An aspartate on one helix of the target, a PIN domain-containing protein from Pseudomonadota, sits at the heart of this binding site, cradled by the backbone of a nanobody loop. All structures and binding outcomes here are computed, and none has been measured.

Target sequence: MRVDPSVLLVYERVVVDTNVLLSAALSPNGTPATLLDSLLQVGKLVFSAATFAELEGRIWLPKFDRYLPMDRRRRLLHELNACSIWVDVPPTIAARQFSRDVNDDVFIHTAITAGVSRLVTGDDDLLCLHPLDGLHILSPRQALEELTR

Starting nanobody: QVQLQESGGGLVQAGGSLRLSCAASERIFSRYPMGWFRQGPGKEREFAAAIGLIFGSTYYADSVKGRFTISRDNDKNTVYLQMNSLKPDDTAVYYCAAFGGSFAVSMYDENEYDYWGQGTQVTVSS

Backbone model:
Amino acid sequence: MRVDPSVLLVYERVVVDTNVLLSAALSPNGTPATLLDSLLQVGKLVFSAATFAELEGRIWLPKFDRYLPMDRRRRLLHELNACSIWVDVPPTIAARQFSRDVNDDVFIHTAITAGVSRLVTGDDDLLCLHPLDGLHILSPRQALEELTR
Amino acid sequence: QVQLQESGGGLVQAGGSLRLSCAASERIFSRYPMGWFRQGPGKEREFAAAIGLIFGSTYYADSVKGRFTISRDNDKNTVYLQMNSLKPDDTAVYYCAAFGGSFAVSMYDENEYDYWGQGTQVTVSS
């Protein structure tokens, strides 16, 4: 039941896209929630200003009012801000295009800047780029399977 | 000192419901995922349910899935186990526990739990 030491090393720092974080917050019995609680036991999330701003902008949308009380949203943002690793994405990296949707490129920019080897996303536009040099781009299910083997 | 305290056990008829509570010290509640284990007469202690710390991910034994619901109340430092559609086979001492493992991602393994309550008896009659 112990995590393989080599897996612990690659998950010390990980980038997770916004939809995976929101899905985890909305559905405690889903794969995203299981993955995120497991990741936070062995490592830390990595944010840039751009990726955290996307989370912040999305989590306050009125469509979540029925499912996520305001206090829950504030506590989650506070905890992620406080316990995550932050990187400043250089302009040269921020200008690079990788996917068909430029709004998704911020996750790749953050991962490259931080030197992480794992990006977790359910977005096909990002998944199709796997592998991107040393960056593995995995679905939540794929990441959970790797973490628990 | 007691760091985890179960309550809510008792006698109930088959098909009935009970809600167990586990009051935890702030230090344990804020730092560790928590779970429920149970030990029936003449049986080894077995996993029932667990809940993750940050995102509240939930885990259930197959034998209770769909009937039991684990939840947490951060304002009261309390974890609950709502038990519905109870069967005589659910008769057991139910233990609250806090996960202390550093390398394991398994909430099912009792050996990964460092803190245990004293248990509360649940008896389900026919």

Numbering runs sequentially along each chain, with no antibody scheme. The aspartate is target D37, which hydrogen-bonds to the backbone of binder I54, F55, G56 and S57 in CDR2. Binder F55 rests against target A24, A25, L36, L40 and L76, while in CDR3, F103 meets target L8 and V105 meets target T148. Each variant is built on the incumbent, the best design so far.

## Variant 1: P33→N/F55→Y/S57→I

The P33→N/F55→Y/S57→I variant is predicted to bind far less tightly than the starting design. It has no reliable pose, so its contacts are unknown. Tyrosine brings a hydroxyl to a greasy patch, and isoleucine cannot make serine's side-chain hydrogen bond to target D37. Either could hurt, as could losing the proline near target Q41.

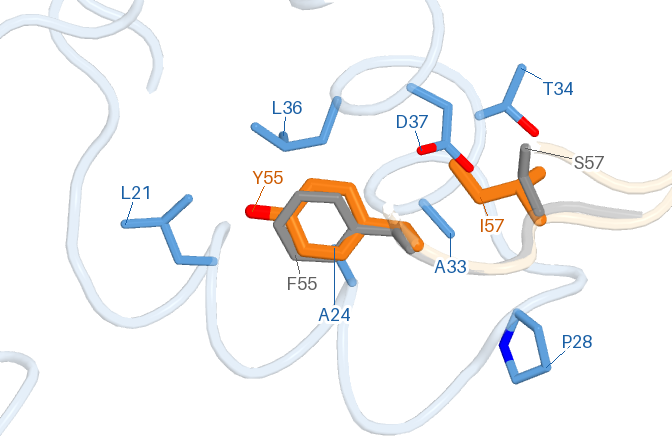
F55→Y/S57→I is laid onto the earlier pose, with old side chains gray, new ones orange, and target residues including A24, L36 and D37 blue. In every panel, a dashed line is a polar contact in that particular model; the description keeps to bonds found in a majority of the models.

## Variant 2: G52→R

Honestly, G52→R looks like a large step backward in the prediction. The glycine only grazes target D37, and the arginine variant cannot be placed with confidence. A positive charge near an aspartate sounds attractive, but there may be no room for it.

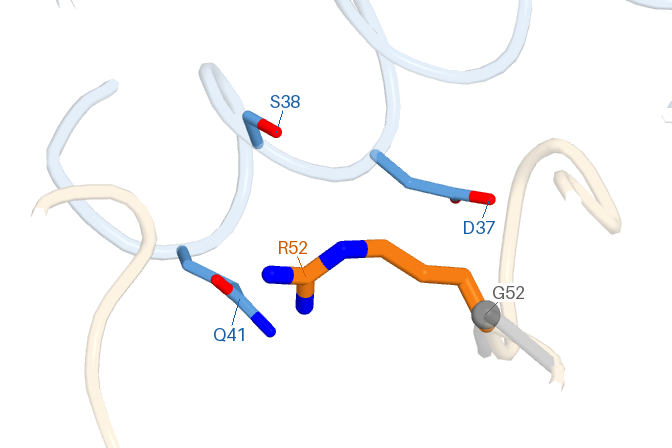
G52→R is overlaid on the earlier pose beside target D37, S38 and Q41.

## Variant 3: L53→F/I54→T/F55→W

For L53→F/I54→T/F55→W, predicted binding points sharply downward. No dependable pose emerges. Binder L53 had little contact to lose, but threonine offers target L40 less nonpolar surface than I54 did, and tryptophan may overfill the space F55 occupied. These effects cannot be separated.

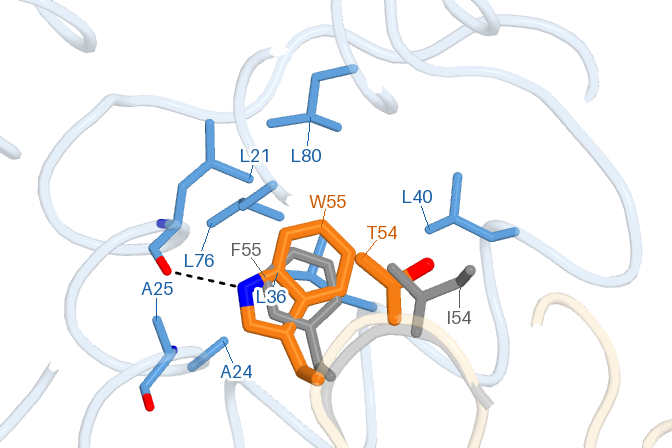
I54→T/F55→W is shown with target A24, A25, L36, L40 and L76.

## Variant 4: G52→R/T58→N

Per the model, G52→R/T58→N probably impairs recognition severely. Binder T58 had a backbone-to-backbone hydrogen bond with target P28, and the new pose is too uncertain to read. G52→R alone already fares very badly, so this says little about asparagine.

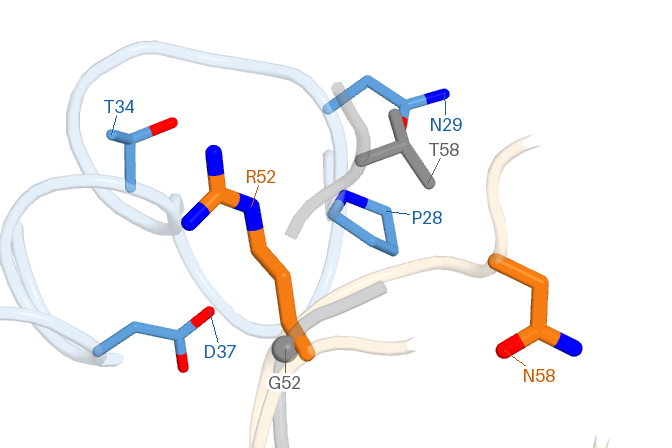
G52→R/T58→N appears with target P28, N29, T34 and D37.

## Variant 5: F55→L

Following F55→L, the target is expected to be bound far worse than by the incumbent. The complex has no trustworthy arrangement. Leucine is still hydrophobic, but it may be too small to span the target surface from A24 to L76 as the ring did.

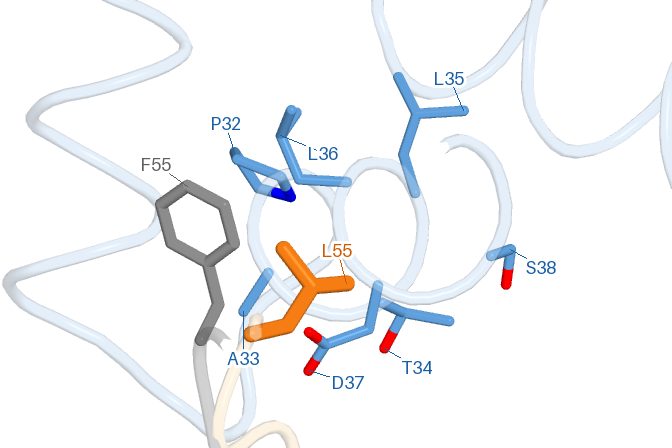
F55→L is laid onto the earlier pose near target A33, L36 and D37.

## Variant 6: F55→I

If F55→I is made, modelled binding is much poorer. Again the binder finds no convincing position. With both leucine and isoleucine falling short, the target's hydrophobic patch seems to need phenylalanine's size and flat shape.

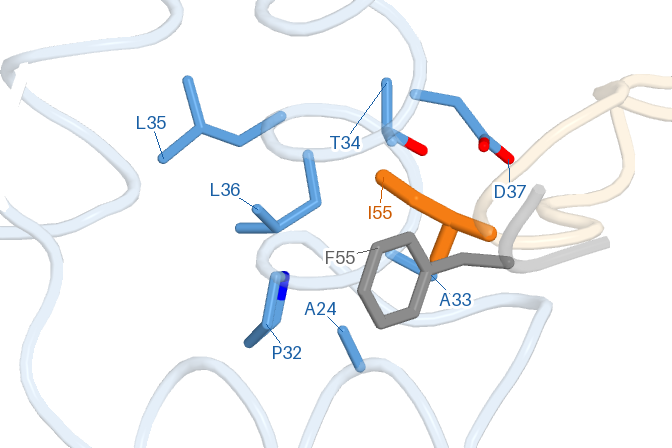
F55→I is overlaid on the earlier pose near target A24, L36 and D37.

## Variant 7: L53→W

The L53→W variant is predicted to bind less tightly than the incumbent. Leucine only brushed target D37, whereas tryptophan lies against target E79, and binder V105 gains contact with target V3. The added contacts do not explain the decline.

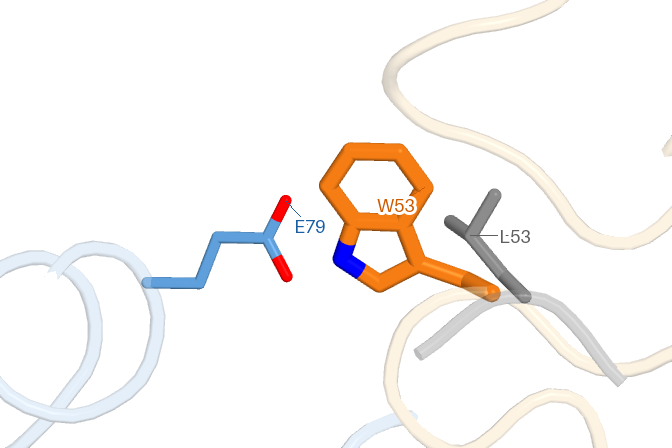
L53→W is shown beside target E79.

## Variant 8: G56→I

Frankly, G56→I looks like a big step backward in the model. The glycine backbone hydrogen-bonded to target D37, and the variant has no credible pose. Isoleucine branches right beside the backbone, which may obstruct the turn around the aspartate.

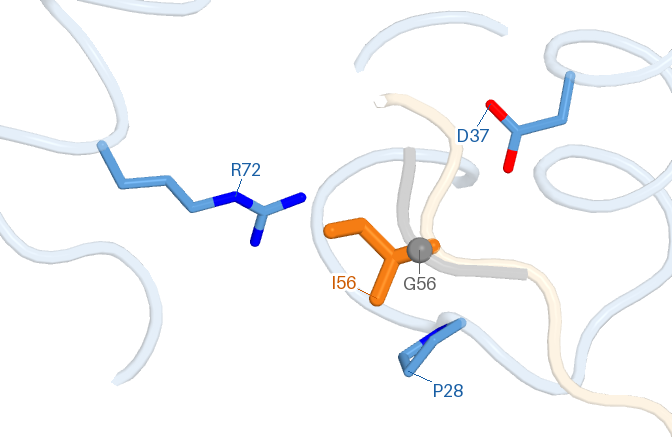
G56→I is laid onto the earlier pose with target P28, D37 and R72.

## Variant 9: S106→A

For S106→A, the direction of predicted binding is upward. Serine scarcely reached target M1 and alanine has no lasting target contact, so the contacts leave the gain unexplained. The edit is carried forward in a new incumbent.

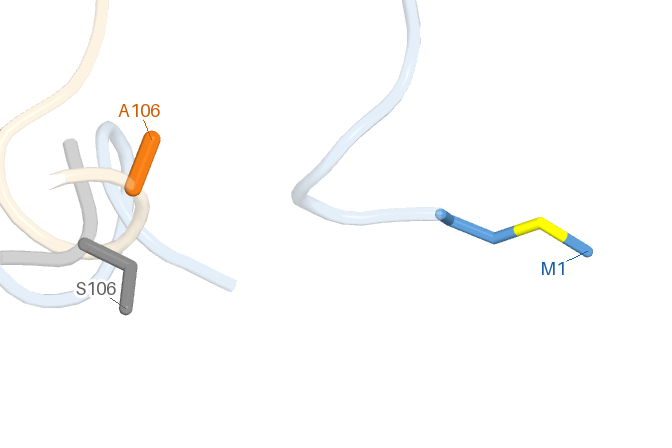
S106→A is shown near target M1.

## Variant 10: M107→R

Per the model, M107→R probably impairs recognition. Neither side chain steadily touches the target, yet binder F103 loses its packing against target L8 and V42. The edit may act indirectly by shifting CDR3, and it is dropped.

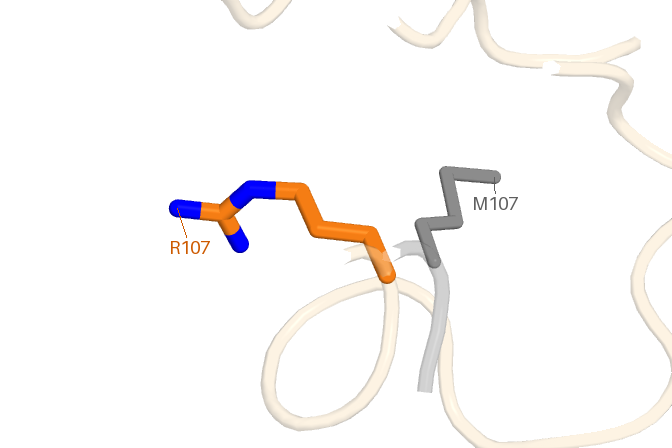
M107→R is shown with no target residue close enough to draw.

## Variant 11: G56→F/G101→T/F103→Y

Following G56→F/G101→T/F103→Y, the target is expected to be bound better than by the incumbent. Binder F56 keeps the backbone bond to target D37 and leans on target R72, which also gains a hydrogen bond to the binder's I54 backbone. Aromatic rings pair well with arginine, and position 56 evidently need not be glycine.

In CDR3, T101 loses glycine's backbone bond to target Q41, Y103 keeps target L8 but gives up V42, and binder V105 picks up target V3 and S38. No edit can be credited alone, and all three are carried forward.

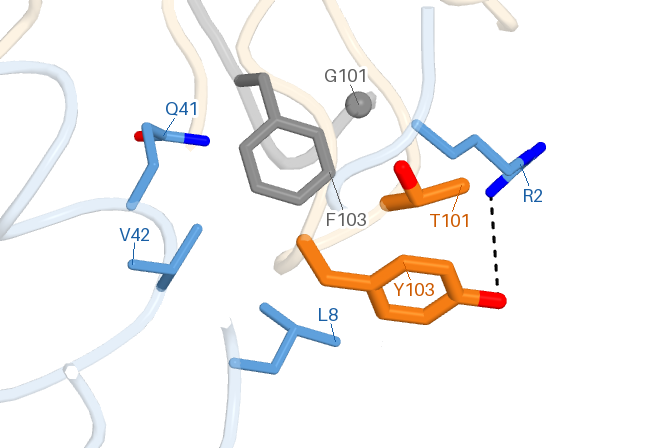
G101→T/F103→Y is shown with the old binder laid onto the new pose, near target R2, L8, Q41 and V42.

## Variant 12: L53→R/S102→N

If L53→R/S102→N is made, binding is predicted to be better. Where serine barely reached target Q41, binder N102 packs against it and hydrogen-bonds to it, and the T101 backbone bonds to it too. R53 only skims target D37, L40 and Q41, and binder F55 loses its packing on D37. Asparagine's amide suits a glutamine partner and may explain the gain, though it is not tested alone. Both edits join the incumbent.

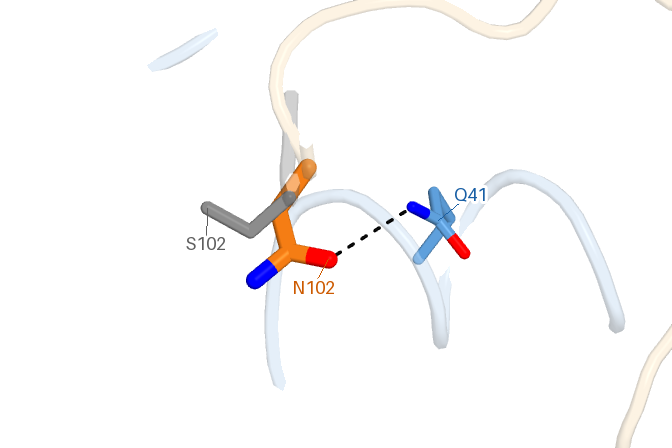
S102→N is shown beside target Q41.

## Variant 13: R31→T/V105→A

The R31→T/V105→A variant is predicted to bind far less tightly than the incumbent. Binder position 31 grazes target Q41 either way, while position 105 trades target V3 and S38 for T148. Binder N102 loses its bond to target Q41, and Y103 its hold on target V3 and L8, suggesting a wider loosening of CDR3.

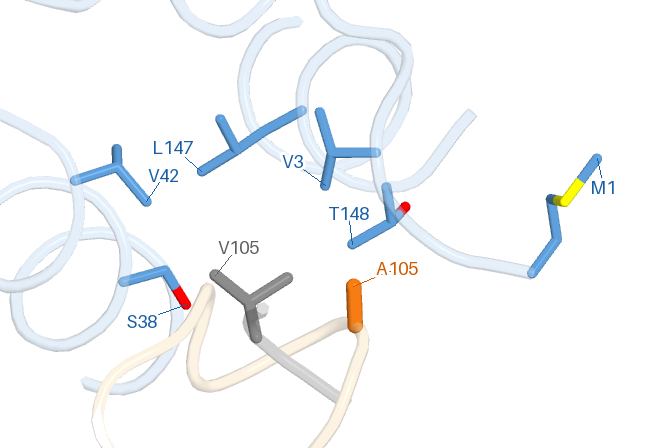
V105→A is shown with target M1, V3, S38 and T148.

## Variant 14: R31→T/F56→G/M107→R

Honestly, R31→T/F56→G/M107→R looks like a major setback in the prediction. Target R72 loses both the ring's packing and its bond to the binder's I54 backbone. Binder T31 has no steady contact and R107 only brushes target T34 and D37. A new bond from binder T58 to target N29 apparently cannot compensate, and the blame may be shared.

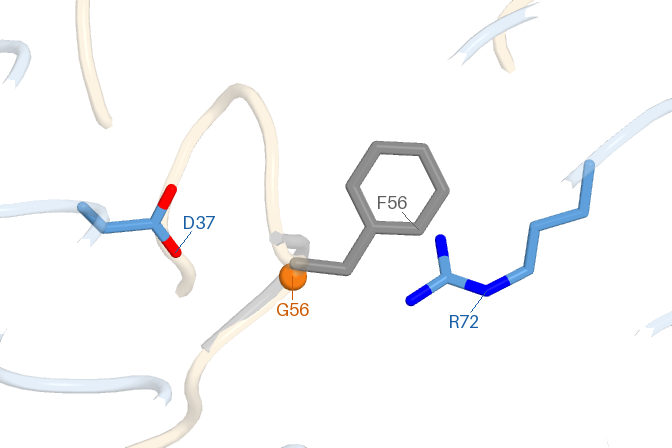
F56→G is shown with target D37 and R72.

## Variant 15: F56→G/V105→A

For F56→G/V105→A, computed binding heads steeply downward. Glycine keeps the backbone bond to target D37 but gives up R72, and alanine makes only glancing contact with target M1 and V3. Both binder loops lose packing, so either edit could be responsible.

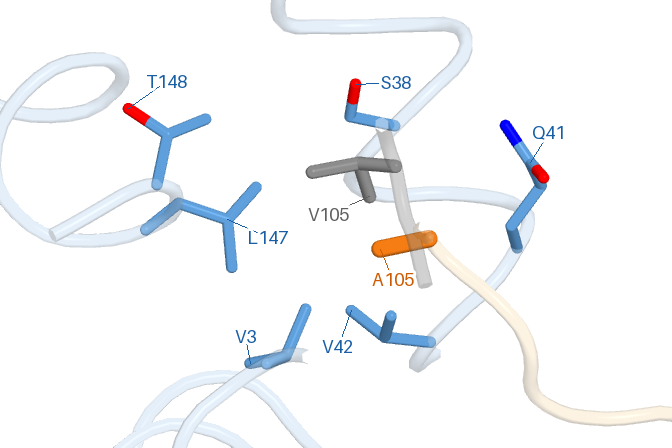
V105→A appears among target V3, S38, Q41 and V42.

## Variant 16: V105→A

Per the model, V105→A alone probably impairs recognition severely. Valine's packing against target V3 and S38 gives way to faint contact with M1 and T148, and binder T101 and N102 lose their hydrogen bonds to target Q41. Valine's extra methyl groups seem to seat the loop so that its neighbours can bond.

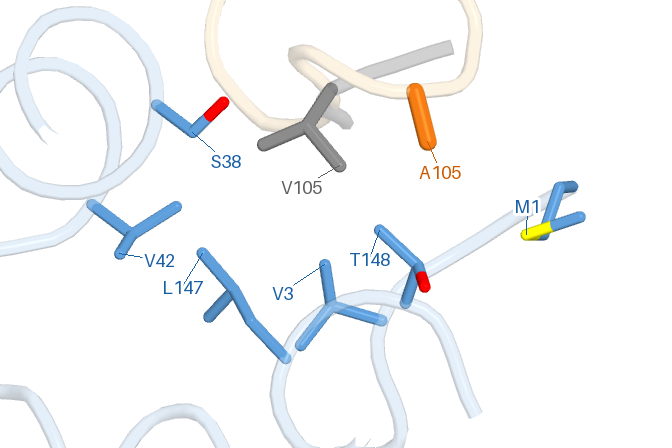
V105→A is shown near target M1, V3, S38 and T148.

## Variant 17: V105→A/E112→K

Following V105→A/E112→K, the target is expected to be bound worse than by the incumbent. Alanine shifts to target T148, and the same bonds to target Q41 disappear. Binder K112 still touches target M1 but lacks glutamate's bond to its backbone, while binder A104 gains target L147. The drop is milder than with V105→A alone, so lysine may offset some damage.

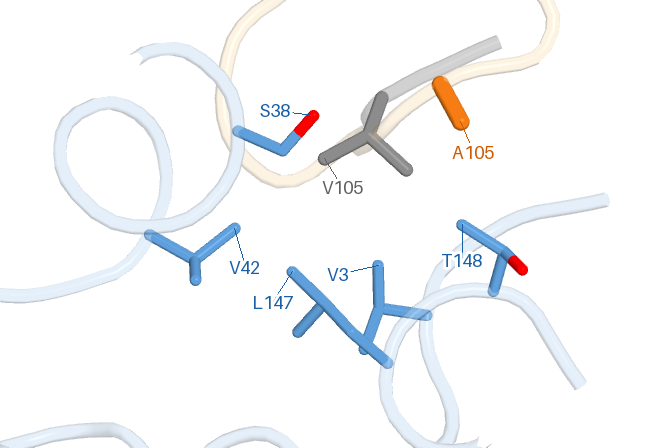
V105→A is shown with target V3, S38, L147 and T148.

## Variant 18: F56→G/M107→R/Y108→G

If F56→G/M107→R/Y108→G is made, predicted binding is much poorer. The contacts from binder positions 54 and 56 to target R72 vanish, as does the backbone bond from binder T58 to target P28. Binder R107 now reaches target M1, while position 108 has no steady contact before or after. Losing the ring at 56 plausibly contributes, but that edit is never isolated.

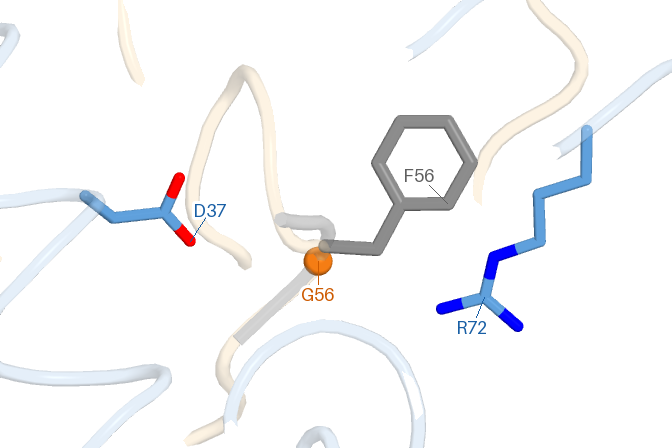
F56→G appears beside target D37 and R72.

## The final design

The best design is variant 12, carrying L53→R/G56→F/G101→T/S102→N/F103→Y/S106→A. It is predicted to bind far better than the start, with a confidently modelled interface.

Final sequence: QVQLQESGGGLVQAGGSLRLSCAASERIFSRYPMGWFRQGPGKEREFAAAIGRIFFSTYYADSVKGRFTISRDNDKNTVYLQMNSLKPDDTAVYYCAAFGTNYAVAMYDENEYDYWGQGTQVTVSS

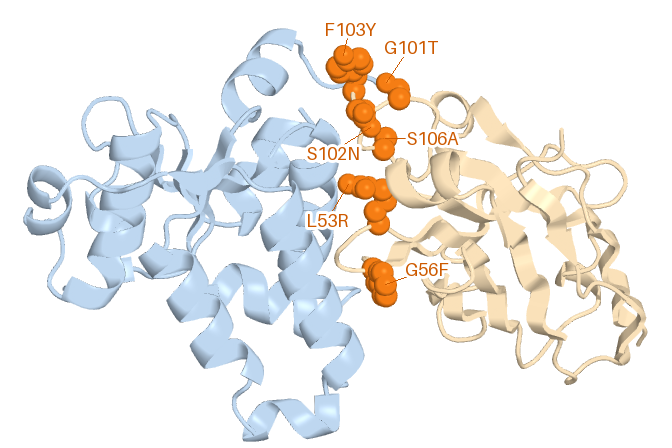
The final complex is shown with the target pale blue, the binder pale orange, and side chains that differ from the start as orange spheres.

## What this target wants

The predictions favor a CDR2 whose backbone, from position 54 to 57, wraps target D37, with binder S57 adding a side-chain hydrogen bond. They favor phenylalanine at binder position 55 for the target's alanine and leucine patch. An aromatic ring at 56 against target R72 also looks useful, though that evidence comes from combined edits.

In CDR3, the clearest preference is valine at 105, against target V3 and S38. The favored design also has an amide at 102 for target Q41, an aromatic at 103 for target L8, and alanine at 106.

The predictions argue against leucine or isoleucine at binder position 55, isoleucine at 56, arginine at 52 or 107, tryptophan at 53, and shrinking 105 to alanine. Some of these positions hardly touch the target, so a residue with few contacts is not necessarily free to change.